# Reading a minibinder's interface with a NADAR domain protein

A tryptophan on a loop stands out among the arginines and histidines at one site on our target, a NADAR domain-containing protein from Actinomycetes. All structures and outcomes here come from computation, and none from experiment.

Target sequence: MLGAGRSPGRVAYRNRPGERQSTHVSLTGKPCLLDARVSRGEMAGCGTVVGMSDELALPLSVDEAVAAEKSGRRLKYLYFWGHRPARGGGVGPGCLSQWWPGAFSEDGHTYASAEHYMMAHKAWLFGDEASAAAILAAGHPRDAKNLGRAVRGFDQAVWESRRFDIVVRGNVAKFGQQPELLGFLLSTGDRVLVEASPHDRVWGIGLSAGDDRAASPTTWQGLNLLGFALMSARTTLRANHPTDLRTT

Starting 70-residue minibinder: MRWPISTPFERRAERIVREARSEDDLVRRLARLLRGANADDYPEVIQVMFDEGFTEKEVIAVFERVDRLK

Each candidate makes substitutions in the parent, the best binder design so far.

## The binder's loops

If we make R2M, do we lose affinity? Yes, predicted affinity falls. The binder's loop residue Arg2 only grazes target Pro101, yet with methionine no reliable binding mode emerges. So light a contact hardly explains the loss.

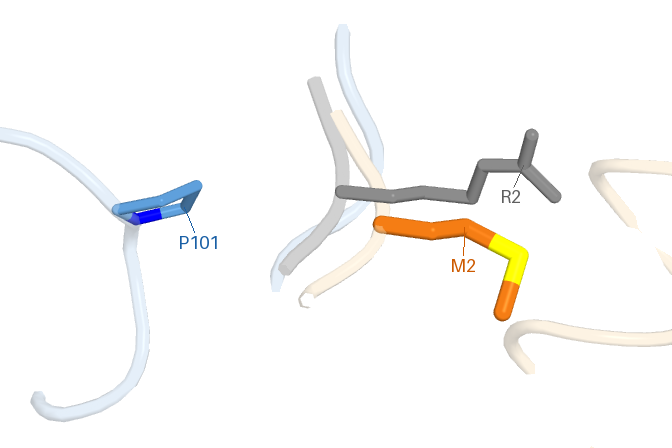
R2M beside target Pro101, with the old side chain gray, the new one orange and target residues blue. Each close-up shows one of several predicted models, with close polar atoms joined by dashes; only those that persist from model to model count as bonds in the text.

Would dropping N38D from the panel mean missing a better binder? Yes, it is predicted to bind far better, and it becomes the parent. Binder Asn38, in a loop, only brushes target Lys145 and Arg149, whereas aspartate packs against both and forms salt bridges with them. The pose shifts too, but pairing a negative charge with these positive neighbors likely supplies the gain.

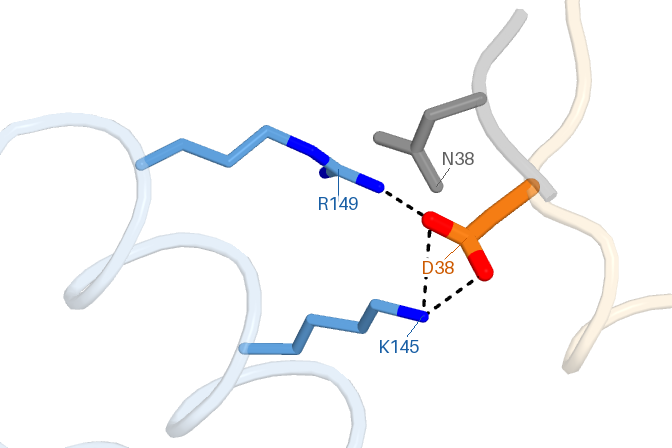
N38D with target Lys145 and Arg149.

## Helix 3 and the target's tryptophans

If E44Y were the only difference from the parent, would binding remain the same? No, it is expected to decrease. Glu44, on binder helix 3, hydrogen-bonds to target His83 and rests against His83 and Trp99. Tyrosine finds no lasting contact and the binder shifts, suggesting that the bulky ring fits poorly.

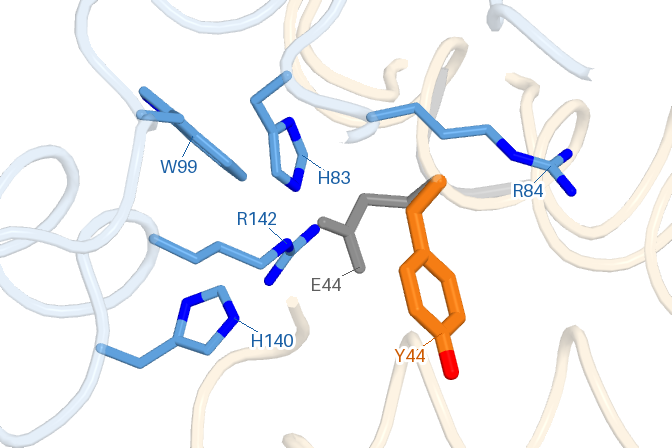
E44Y among target His83, Trp99, His140 and Arg142.

Would the I46R candidate outcompete the parent? Plausibly not; the predictions look evenly matched, so the parent stays. Both side chains lie against target Trp81 from helix 3, and arginine's hydrocarbon stem may stand in for isoleucine.

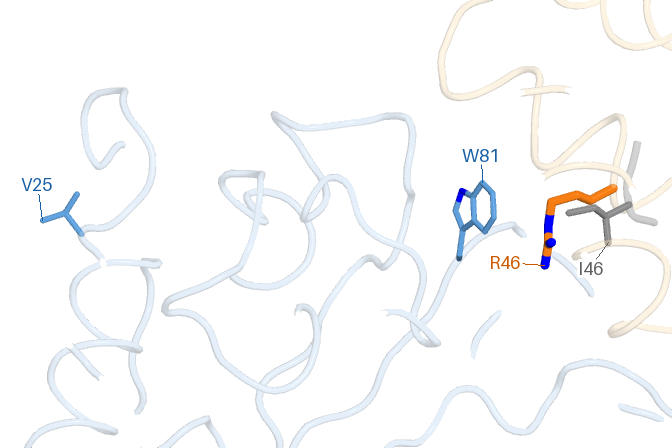
I46R with target Val25 and Trp81.

## In and around helix 1

Does making R18V/E52L cost affinity? Yes, computed affinity drops. On binder helix 1, Arg18 leans on target Arg10 and shares a backbone hydrogen bond with target Val11. Valine loses that packing and bonds to target Ala12 instead. Binder position 52, on helix 3, makes only glancing contact before and after. Neither substitution can be blamed alone.

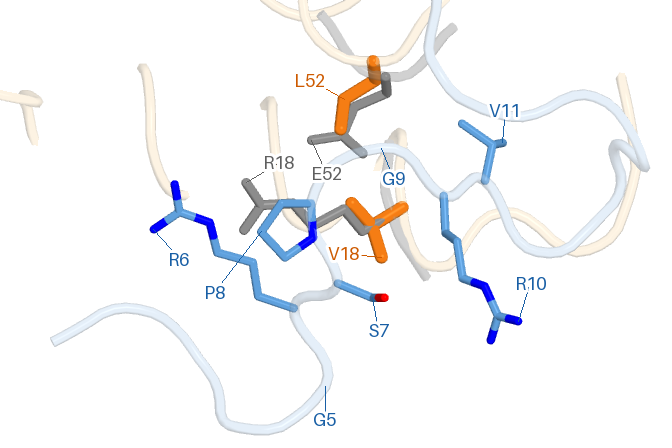
R18V/E52L alongside target residues Gly5 through Val11.

Suppose we leave T7S out. Do we miss a better binder? No, modelled binding declines. The binder's loop residue Thr7 sits against target His140 and Arg142 and hydrogen-bonds to the latter. Serine keeps the hydroxyl but holds neither partner, so threonine's methyl group probably helps seat the loop.

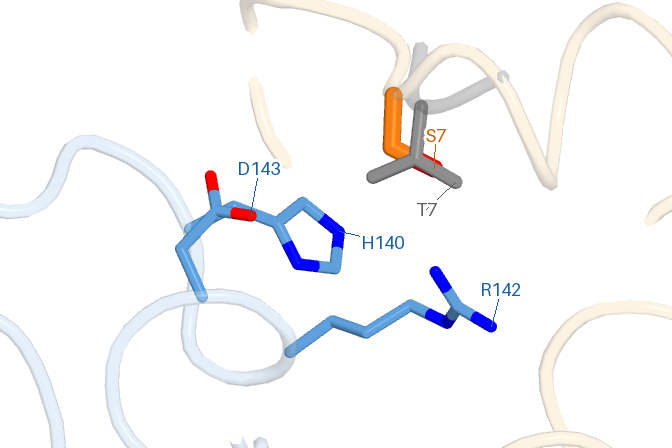
T7S near target His140, Arg142 and Asp143.

With F9M as the sole change, would binding stay the same? No, it is predicted to fall sharply. Phe9, on binder helix 1, packs against target Arg142, while methionine makes no persistent contact. As the pose shifts, binder Asp38 also loses its salt bridge to target Lys145. A flat ring likely supports the arginine better than a flexible chain does.

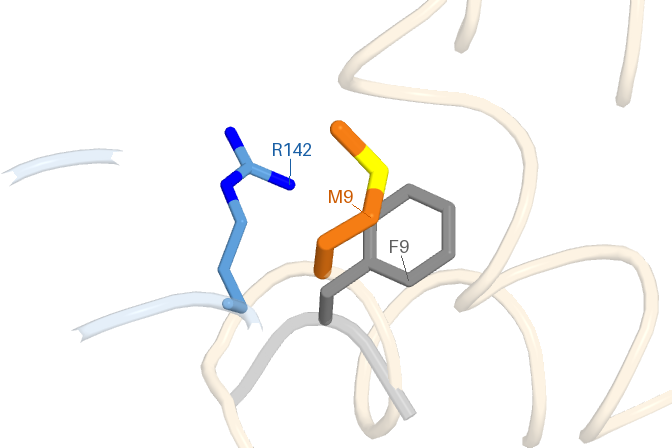
F9M beside target Arg142.

## The target's basic patch and nearby loops

Would D38N/I46V beat the parent to the target? No, it is expected to lose by a wide margin. It removes the charge that pairs with target Lys145 and Arg149 and shortens the side chain on target Trp81, leaving no dependable pose. The earlier N38D result points to the lost charge, though valine's share is unknown.

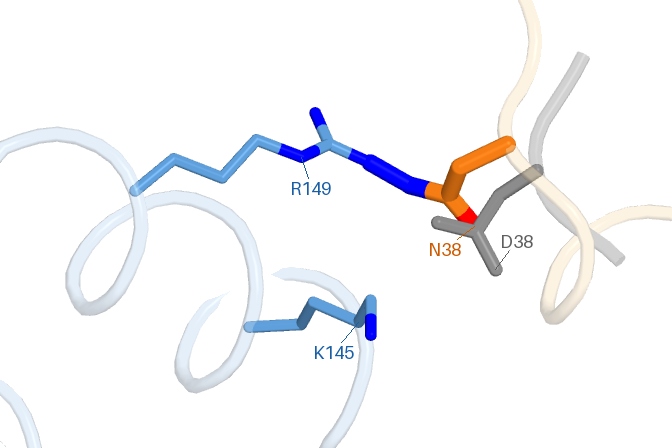
D38N with target Lys145 and Arg149.

If we make D41E/F50D, does affinity suffer? Yes, the prediction is for weaker binding. On binder helix 3, Glu41 preserves aspartate's salt bridge to target Arg142. Binder Phe50 lies against target Gln21 and His24, whereas Asp50 scarcely reaches target Arg84. Lost packing may matter, but the two effects cannot be separated.

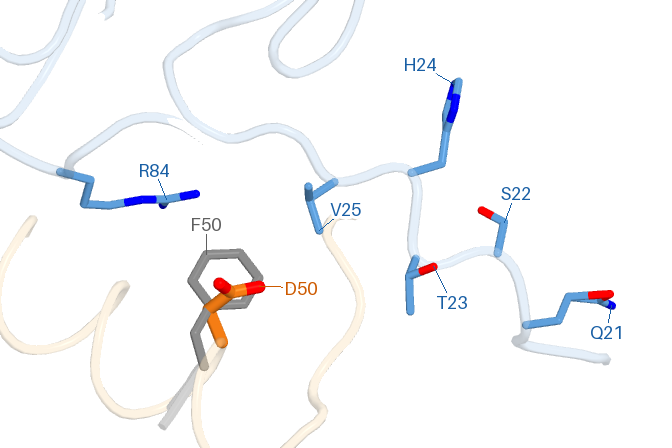
F50D with target Gln21, His24 and Arg84.

## The surface around target Pro101

Would skipping W3N mean overlooking a better binder? No, predicted binding declines steeply. The binder's loop residue Trp3 hydrogen-bonds to the backbone of target Trp99 and nestles among target Pro101, Ala112, Ser113, His140 and Pro141. With asparagine, the binder cannot be placed with confidence, presumably because a small amide cannot fill the space of an indole ring.

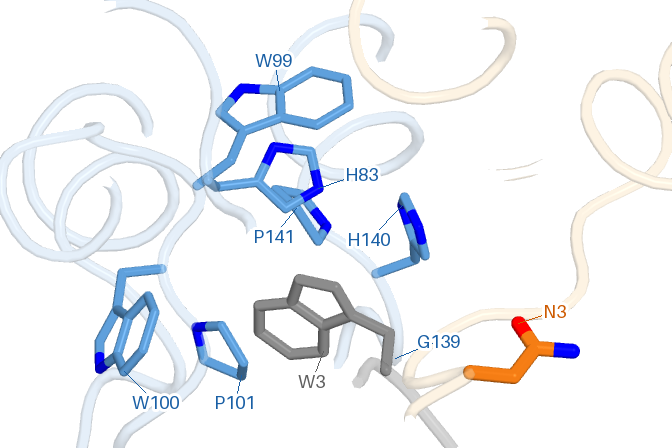
W3N, laid onto the parent's pose, with target Trp99, Pro101, His140 and Pro141.

## Helix 3 along the target's Trp81 loop

If P43M/F50L were all that changed, would binding remain the same? No, it is predicted to increase, and this candidate becomes the parent. Binder Pro43 touches target Trp81 and Gly82, and methionine also reaches target His83 and Trp99. Binder Leu50 rests on target Arg84, where phenylalanine met Gln21 and His24. In the shifted pose, binder Gln47 gains hydrogen bonds to target His83, although some packing elsewhere is lost. A closer fit along this loop may explain the gain, which belongs to the pair.

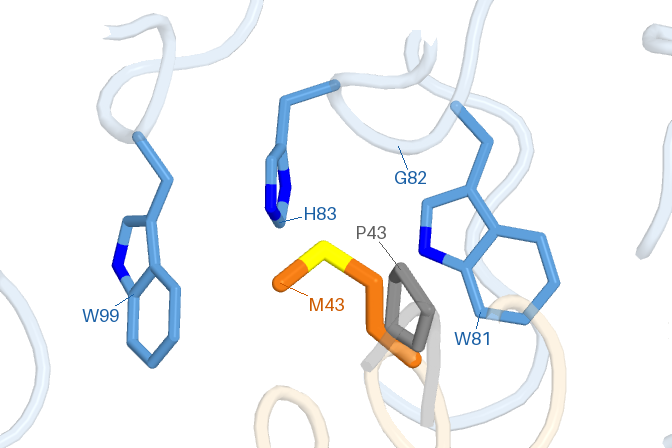
P43M with target Trp81, Gly82, His83 and Trp99.

Could E44Y outcompete this new parent? No, it is modelled as far weaker. Binder Glu44 here contacts target Trp99 and forms a salt bridge with target Arg142, and tyrosine keeps neither. Binder Phe9 and Met43 also lose contacts, again suggesting that the ring unsettles the surrounding interface.

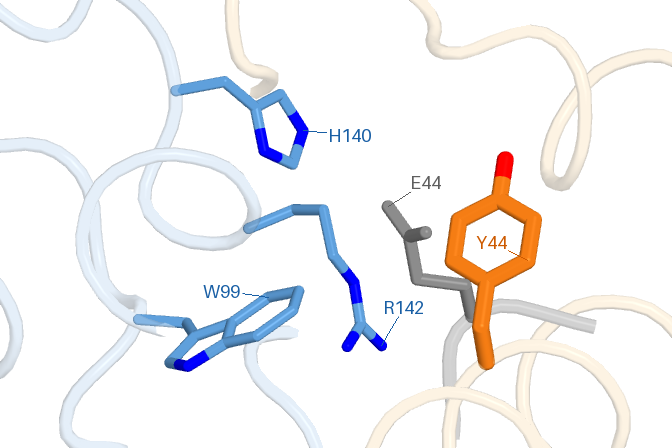
E44Y with target Trp99, His140 and Arg142.

Do we lose affinity by making I46K? No, we gain predicted affinity, and lysine is carried forward. Like isoleucine, binder Lys46 packs against target Trp81, but it adds a hydrogen bond to that residue's backbone. Binder Phe63 also settles onto target Trp81 and His199. Since arginine brought no gain in an earlier parent, the placement of lysine's amino group may matter more than charge alone.

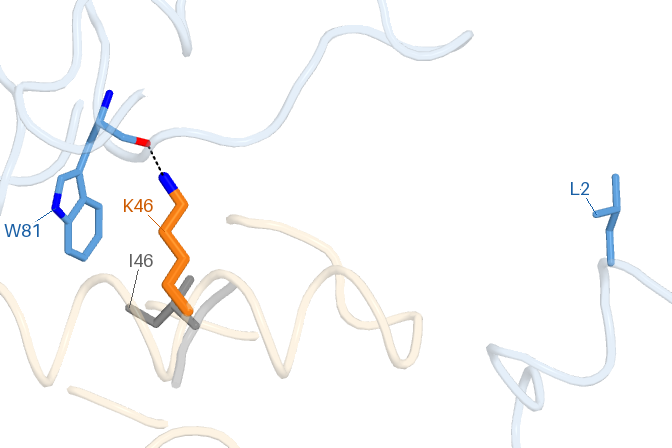
I46K with target Leu2 and Trp81.

## Near the starts of helices 1 and 3

If we set F9K/A39P aside, do we pass over a better binder? No, its computed binding is far worse. Proline on binder helix 3 keeps alanine's contacts with target His199 and Asp200, but Lys9 loses phenylalanine's hold on target Arg142, whose charge may repel it. Together with F9M, this implicates the missing ring without clearing proline.

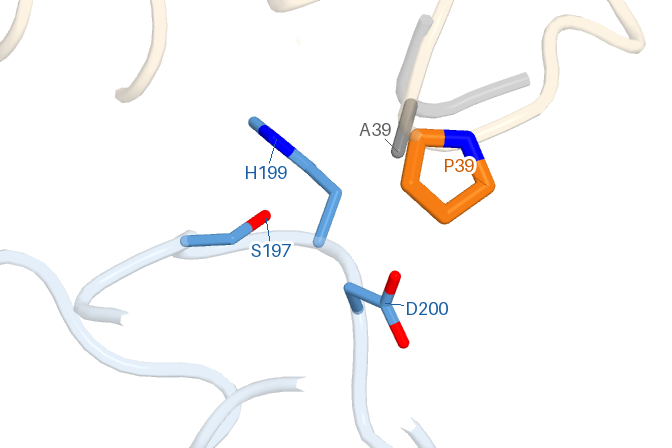
A39P near target Ser197, His199 and Asp200.

Would binding stay the same with D40P/L50Q? Yes, it is predicted to be about equal, so the parent stays. On binder helix 3, Pro40 keeps aspartate's packing against target Trp99 and Lys145. It gives up the salt bridge to Lys145 but also removes a like charge near target Glu115, and these effects may cancel. Binder Gln50 rests on target Arg84, as leucine does.

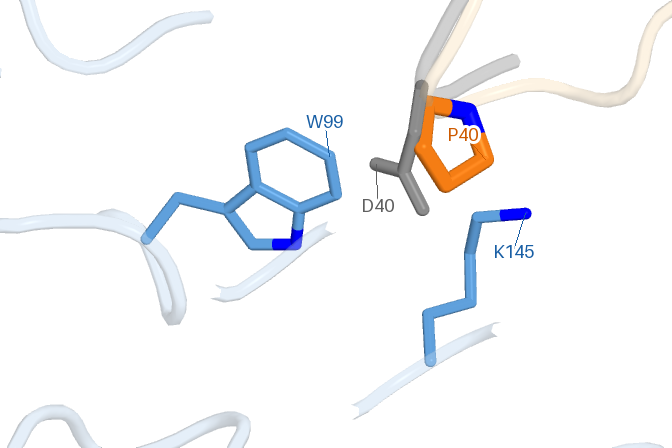
D40P with target Trp99 and Lys145.

## The whole interface

The best design carries N38D/P43M/I46K/F50L. Its interface is confidently modelled, and it is predicted to bind far better than the start.

Its sequence: MRWPISTPFERRAERIVREARSEDDLVRRLARLLRGADADDYMEVKQVMLDEGFTEKEVIAVFERVDRLK

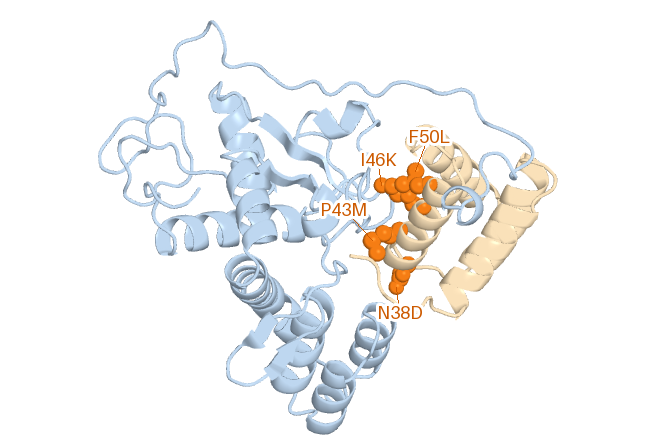
The final complex, with the target pale blue, the binder pale orange and side chains that differ from the start as orange spheres.

The predictions favor a binder that meets the target's basic patch with acids, especially Asp38 opposite target Lys145 and Arg149. They favor tryptophan at binder position 3 to fill the space by target Pro101, with threonine at 7 and phenylalanine at 9 against target Arg142.

Along binder helix 3, they favor Met43 together with Leu50, glutamate at 44, and a lysine at 46 that both packs against target Trp81 and bonds to its backbone. They disfavor neutralizing binder position 38, shrinking the side chains at 3 or 7, removing the ring at 9, or placing tyrosine at 44.